# Designing a nanobody against Chryseobacterium release factor A

The target is protein subunit release factor A from Chryseobacterium, possibly a single domain of it.

Target sequence: MENKEELTNRLKNLLKRKEEFSILLENFNFQTKKEADQYIKNNQSKFDELKKITEEIREVKFLLMTPQEKNQYLEEQKKLKEKYSGN

Starting nanobody, numbered sequentially rather than by an antibody scheme: QVQLQESGGGLVQPGGSLRLSCAASGTPFSIYAVGWYRQAPGKERELVASIILGDLTYYAESVEGRFTISRDNVKNTLYLQMNSLKPEDTAMYYCRDNLYNSWGQGTQVTVSS

Structure prediction before any mutation:
């Protein structure tokens, strides 16, 4: 089980890794759907990796929360689900 | 072609909050990438936040944890909730749909004590 220092370093490295994807997103710029679809196909592994990094960042941030912060976070997520689930 | 109109900018004190809106018309926002960029005087325009392929959110490190991007596909509107604002967040904020390289005209955010 990672301690707070290990989690903080892991988060720092994940955020740095995520910034390497900025060029992928700057080049995500198209005049047609065909071009956009081809760019996604050509870079699918990079988009998959970005999604994985983003999910991991969210998980590590949650693990770094105090019990009070976790409770507040979970209550806010519940309120958002109720808002979206409402008619 | 999508047409984009930002709103919600203004003058706010450090630590304050603003919510930016971007209404899309003509066509709906695409699924590819829609997001917010900003440009401060004398600096290059930079990506702030984006929703990619419908569900992947990306944030620049400088705003991570303070800003939240979301979209409402029924209202065809993109949002940026900005909390814990700092003077460094002062910039013109632009909405973008990466399909067709569509940009709004921008809305000014000024964070000053």
């Amino acid at each position: 089980m990672e301690n707070k220092e290990e989690l903080t370093n892991r988060l720092k490295n994940l955020l740095k890794r995520k910034e390497e994807f900025s060029i992928l997103l700057e080049n995500f710029n198209f005049q047609t759907k065909k071009e956009a679809d081809q760019y996604i196909k050509n870079n699918q592994s990079k988009f998959d990796e970005l999604k994985k990094i983003t999910e991991e960042i969210r998980e590590v941030k949650f693990l770094l929360m105090t019990p009070q912060e976790k409770n507040q976070y979970l209550e806010e997520q519940k309120k958002l689900k109720e808002k979206y689930s409402g008619n | 072609q999508v047409q984009l109109q930002e709103s919600g900018g203004g003058l706010v004190q450090p630590g304050g909050s603003l919510r930016l809106s971007c209404a899309a018309s003509g066509t709906p926002f695409s699924i590819y990438a829609v997001g917010w960029y900003r440009q401060a005087p004398g600096k290059e325009r930079e990506l702030v936040a984006s929703i990619i392929l419908g569900d992947l959110t990306y944030y620049a490190e400088s705003v991570e944890g303070r800003f939240t991007i979301s979209r409402d596909n029924v209202k065809n509107t993109l949002y940026l909730q900005m909390n814990s604002l700092k003077p460094e967040d002062t910039a013109m904020y632009y909405c973008r749909d990466n399909l067709y390289n569509s940009w709004g005209q921008g809305t000014q955010v000024t964070v000053s004590s």

All structures and outcomes here are computed predictions, not measurements.

## The contact loops of the binder

Problem: Binder L56, in CDR2, packs against target L50, K51 and T54, while binder L99, in CDR3, rests on target T32 and K33. What happens with L56Q and L99Y together?

Solution: The variant scores far below the starting design, which remains the reference. No reliable binding pose emerges. A polar glutamine or a bulky tyrosine may be a poor substitute for leucine, but their effects cannot be separated.

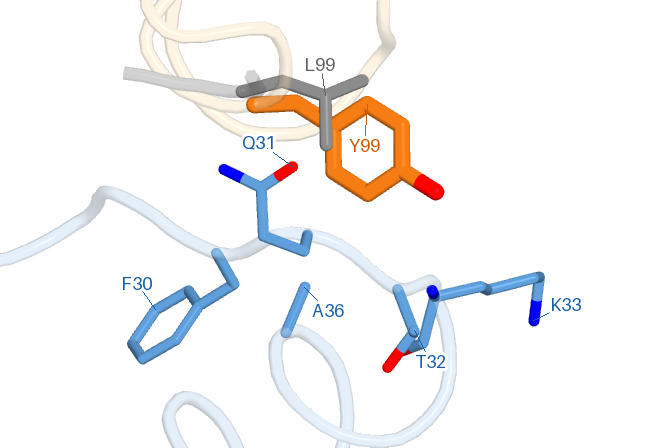
L99Y beside target F30, Q31, T32, K33 and A36, with the old side chain gray, the new one orange and target residues blue. Throughout, dashed lines are the polar contacts of just the one model drawn; the discussion ignores those that don't recur across predictions.

Problem: How does L56I alone fare against the same patch of target L50, K51 and T54?

Solution: Predicted affinity rises, and this variant becomes the reference. Isoleucine keeps all three partners, and binder I52 gains contact with target F28. The change in branching may help CDR2 settle against the target while preserving its hydrophobic character.

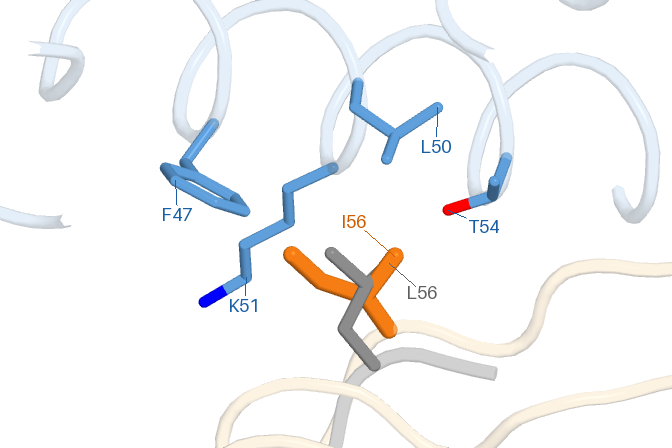
L56I beside target F47, L50, K51 and T54.

Problem: Binder A33, in CDR1, touches target F28. Binder N98, in CDR3, hydrogen-bonds to the backbone of that residue and pairs backbone to backbone with target F30. What do A33L and N98I do?

Solution: The variant ranks worse. Binder L33 still touches target F28, but I98 trades both hydrogen bonds for packing on target N29. Binder Y100 also loses its backbone bond to target F30, so weaker pairing between the loops is a plausible cause.

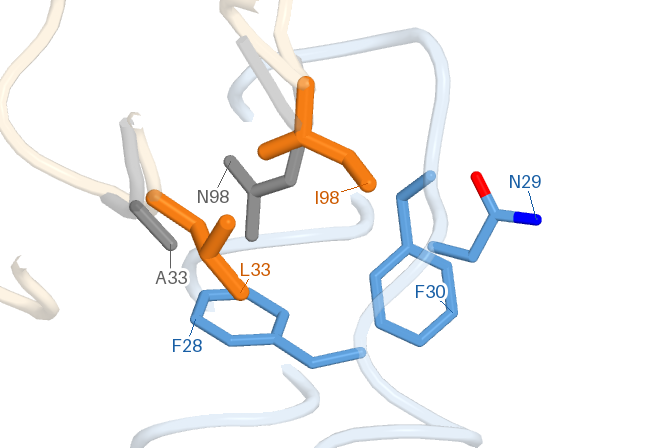
N98I and A33L beside target F28, N29 and F30.

Problem: What if N98G removes the side chain of binder N98, the residue bonded to target F28 and F30?

Solution: The predicted effect is negative, so the reference stays. Glycine preserves the backbone bond to target F30 but loses the bond to F28, which probably accounts for the cost.

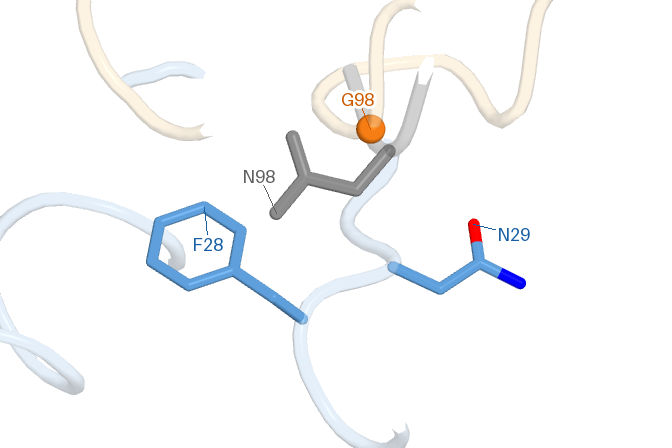
N98G beside target F28 and N29.

Problem: Binder L53, in CDR2, packs on target I40 and F47. Binder N98 and Y100 both bond to target F30, and Y100 also touches target Q31. How does the combination L53I, N98Y and Y100N rank?

Solution: It ranks far worse, and the complex has no dependable pose. Tyrosine at position 98 may crowd the backbone pairing, although any of the three mutations could be responsible.

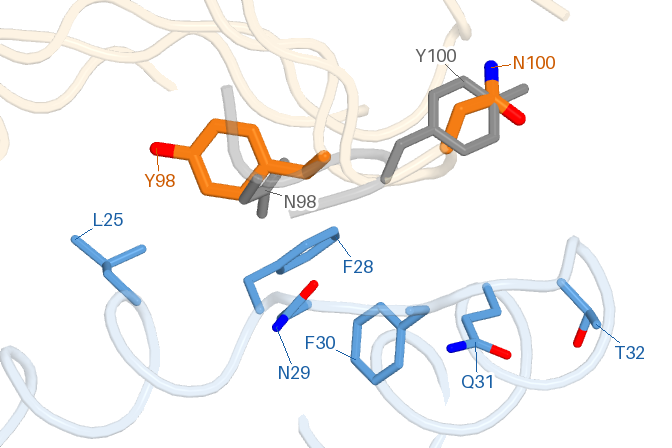
N98Y and Y100N beside target L25 and the stretch from F28 to T32.

Problem: Binder A33 touches target F28, I56 lies on target L50, K51 and T54, and N98 bonds to the target loop. What follows from combining A33V, I56F and N98G?

Solution: The variant scores above the reference and replaces it, carrying all three mutations forward. Valine reaches target L25 as well as F28, phenylalanine covers target L50 and K51, and glycine retains the bond to target F30. Since N98G alone was unfavorable, the gain probably comes from hydrophobic packing at 33 or 56, or from the mutations working together.

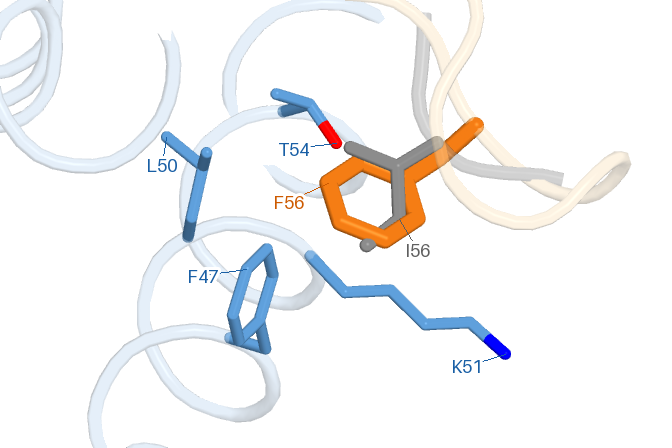
I56F beside target F47, L50, K51 and T54.

## Around the target loop and its flanking helices

Problem: Binder V33 now contacts target L25 and F28, and binder N101, in CDR3, touches target N29. What is the effect of V33Y with N101H?

Solution: Predicted affinity falls sharply. Histidine adds a hydrogen bond to target N29, but tyrosine loses target L25. Binder framework residue L47 also leaves L25, and binder E64 loses its salt bridge to target K18. The large ring at 33 may displace the binder, at a cost that a new hydrogen bond cannot repay.

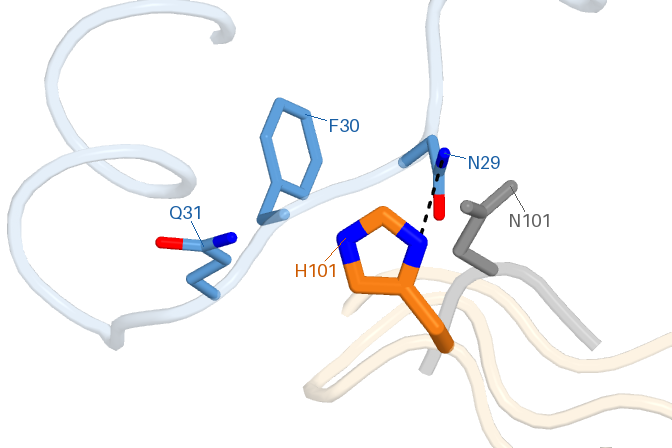
N101H beside target N29, F30 and Q31.

Problem: Binder Y32, in CDR1, packs against target F28, K33, A36, D37 and I40 and hydrogen-bonds to D37. How does Y32H compare?

Solution: It scores far below the reference. Histidine keeps the hydrogen bond and touches target F28, A36 and I40, but no longer packs on K33 or D37. The smaller, more polar ring probably fills this site less well, suggesting that the hydrogen bond alone is insufficient.

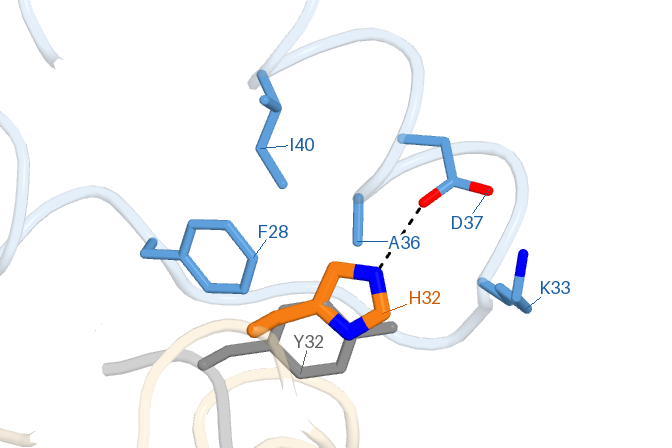
Y32H beside target F28, K33, A36, D37 and I40.

Problem: In CDR2, binder F56 covers target L50 and K51, and Y58 lies along target K18, S22 and L25. What happens when F56V and Y58M replace both rings?

Solution: The predicted effect is strongly negative. Valine loses target L50 and methionine loses target S22. The backbone bonds from binder Y59 to target K18 and from binder G98 to target F30 also disappear. The slimmer side chains probably offer too little surface to hold the binder in position.

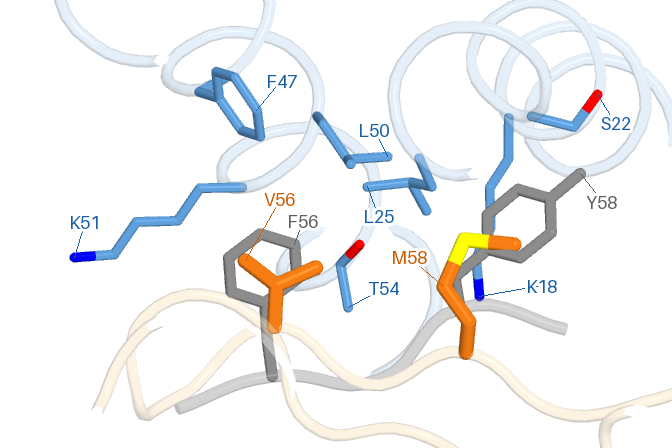
Y58M and F56V beside target K18, S22, L25, L50, K51 and T54.

Problem: Binder V33 packs on target L25 and F28, L99 rests on target T32 and K33, and Y100 only grazes target F30 and Q31. Where do V33P, L99V and Y100S leave the design?

Solution: The variant ranks much worse. Proline loses target L25, valine keeps both of leucine's partners, and serine just brushes target F30. Lost packing or a backbone constrained by proline could explain the drop, but no mutation is isolated.

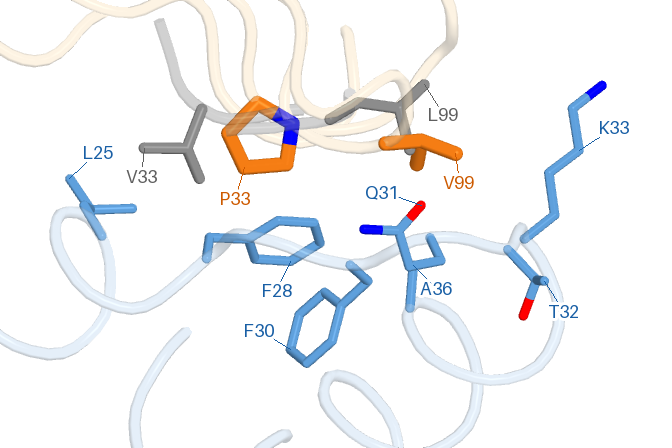
L99V and V33P beside target L25, F28, F30, T32 and K33.

## CDR2 and the helical face

Problem: Binder F56 sits on target L50 and K51, while its neighbor T57 makes only glancing contact with target T54 and R58. What do F56L and T57L change?

Solution: Predicted affinity is about the same, and the reference is kept. Binder L56 touches target L50, K51 and T54, while L57 hardly reaches the target. The salt bridge from binder D55 to target K51 is lost. Position 56 appears to accept either leucine or phenylalanine, though the mutations could be offsetting each other.

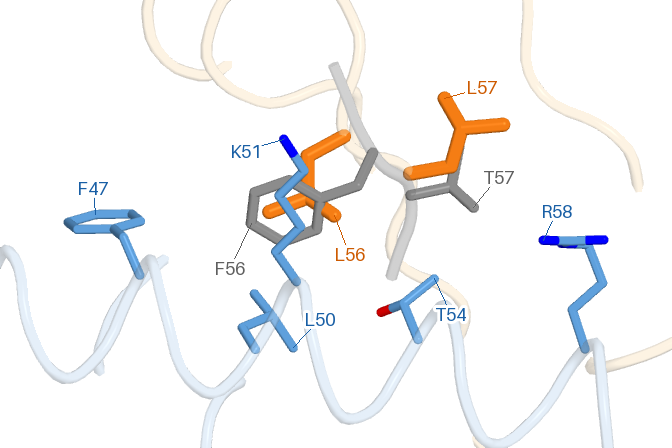
F56L and T57L beside target F47, L50, K51, T54 and R58.

Problem: Binder L53 packs against target I40. What is the result of L53Y?

Solution: The variant scores far below the reference. Tyrosine still touches target I40, and the contacts do not explain the drop. A rigid ring with a polar tip may suit this hydrophobic spot less well than leucine.

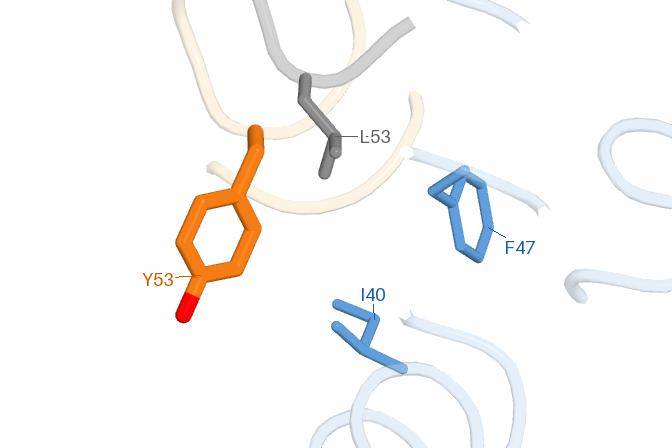
L53Y beside target I40 and F47.

Problem: Binder I52 packs on target L25 and F47, D55 forms a salt bridge with target K51, and Y58 spans target K18, S22 and L25. How do I52L, D55N and Y58V fare together?

Solution: Predicted affinity falls steeply. Leucine loses target F47, the neutral asparagine has no stable partner, and valine scarcely reaches target K18. Packing and charge pairing suffer together, so the loss may be shared among the three.

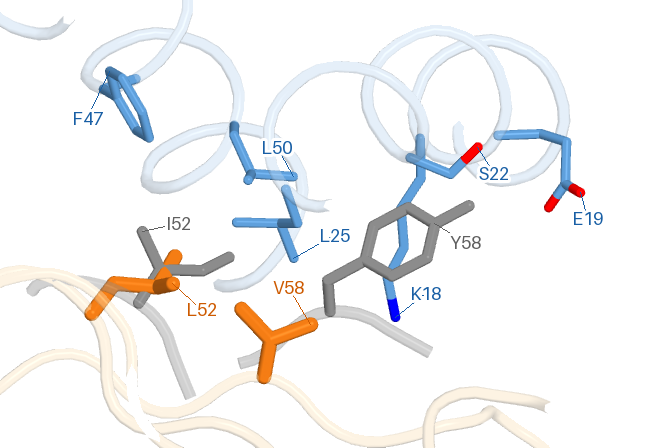
Y58V and I52L beside target K18, S22, L25, F47 and L50.

## Positions 32 and 99 and their surroundings

Problem: Binder L99 rests against target T32 and K33. What does L99D do?

Solution: The variant ranks far worse, with no credible pose. Although a target lysine is close by, the site probably calls for nonpolar packing, which a short, charged aspartate supplies poorly.

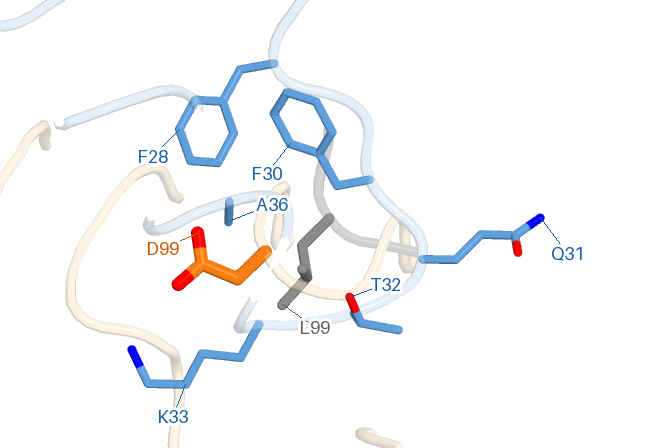
L99D beside target F28, F30, T32, K33 and A36.

Problem: Binder I31, in CDR1, has no persistent target contact, and L99 still lies on target T32 and K33. What comes of I31T with L99M?

Solution: The predicted effect is positive, and both mutations enter the reference. Methionine packs on target F30 and T32, while threonine stays clear of the target. The flexible, nonpolar methionine may fit the loop better, but an indirect contribution from I31T cannot be excluded.

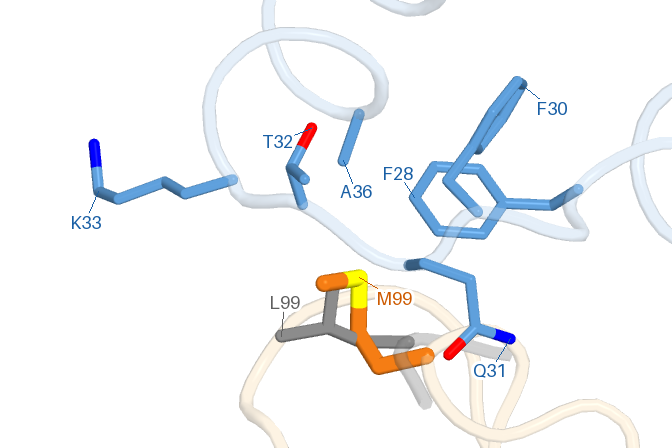
L99M beside target F28, F30, T32, K33 and A36.

Problem: Binder Y32 contacts target F28, A36, D37 and I40, F56 covers target L50 and K51, and the backbone of Y59, in CDR2, bonds to target K18. How do Y32A, F56W and Y59W rank together?

Solution: The variant scores far below the reference, and its position on the target is uncertain. Removing the well-connected ring at 32 is a likely cause, though either tryptophan could also be too bulky.

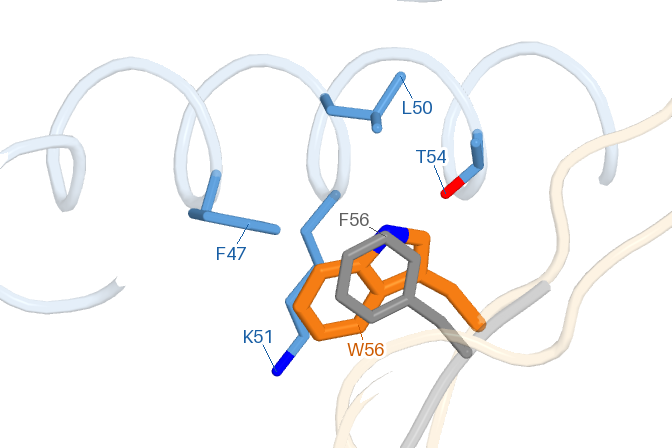
F56W beside target F47, L50, K51 and T54.

Problem: Binder Y32 hydrogen-bonds to target D37 while packing on it and on F28, A36 and I40. What is the effect of Y32D alone?

Solution: Predicted affinity drops sharply. Aspartate keeps only the packing on target I40 and places a negative charge near target D37. Repulsion probably compounds the loss of the ring.

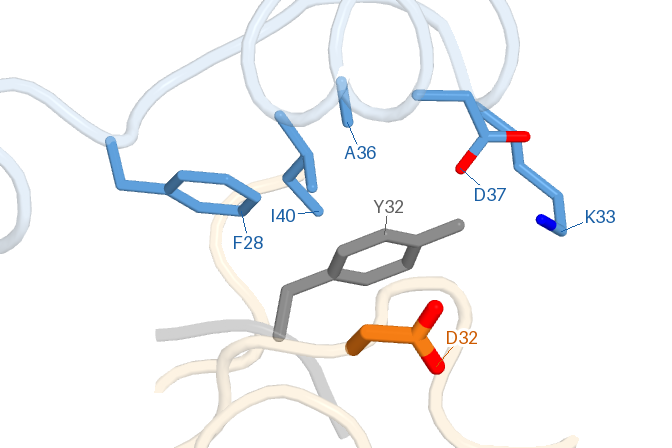
Y32D beside target F28, K33, A36, D37 and I40.

## What this target wants

The best design carries I31T, A33V, L56F, N98G and L99M. It ranks far better than the start, and its interface is predicted with confidence.

Final sequence: QVQLQESGGGLVQPGGSLRLSCAASGTPFSTYVVGWYRQAPGKERELVASIILGDFTYYAESVEGRFTISRDNVKNTLYLQMNSLKPEDTAMYYCRDGMYNSWGQGTQVTVSS

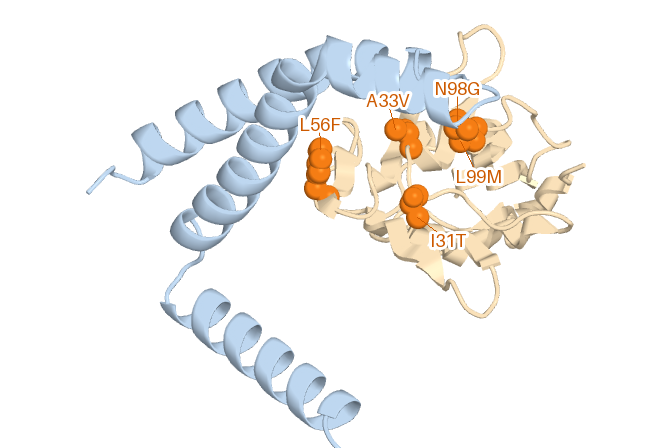
The final complex, with the target pale blue, the binder pale orange and side chains that differ from the start as orange spheres.

The predictions favor tyrosine at binder position 32, where it packs among target F28, A36 and I40 and hydrogen-bonds to D37. Beside it, a compact valine at 33 reaches target L25 and F28.

In CDR2, they favor hydrophobic coverage of the helices: I52 on target L25 and F47, L53 on target I40, and phenylalanine, isoleucine or leucine at 56 on target L50 and K51. Binder Y58 lies along target K18, S22 and L25, though its replacements were never tested alone. Binder D55 and E64 add salt bridges to target lysines.

In CDR3, they favor backbone pairing between position 98 and target F30, through asparagine or, alongside A33V and I56F, glycine. Position 99 suits a nonpolar methionine or leucine.

The clearest things to avoid, by these predictions, are aspartate at binder positions 32 or 99, histidine at 32 and tyrosine at 53. Combinations that strip the ring from 58 or put tyrosine or proline at 33 also rank poorly.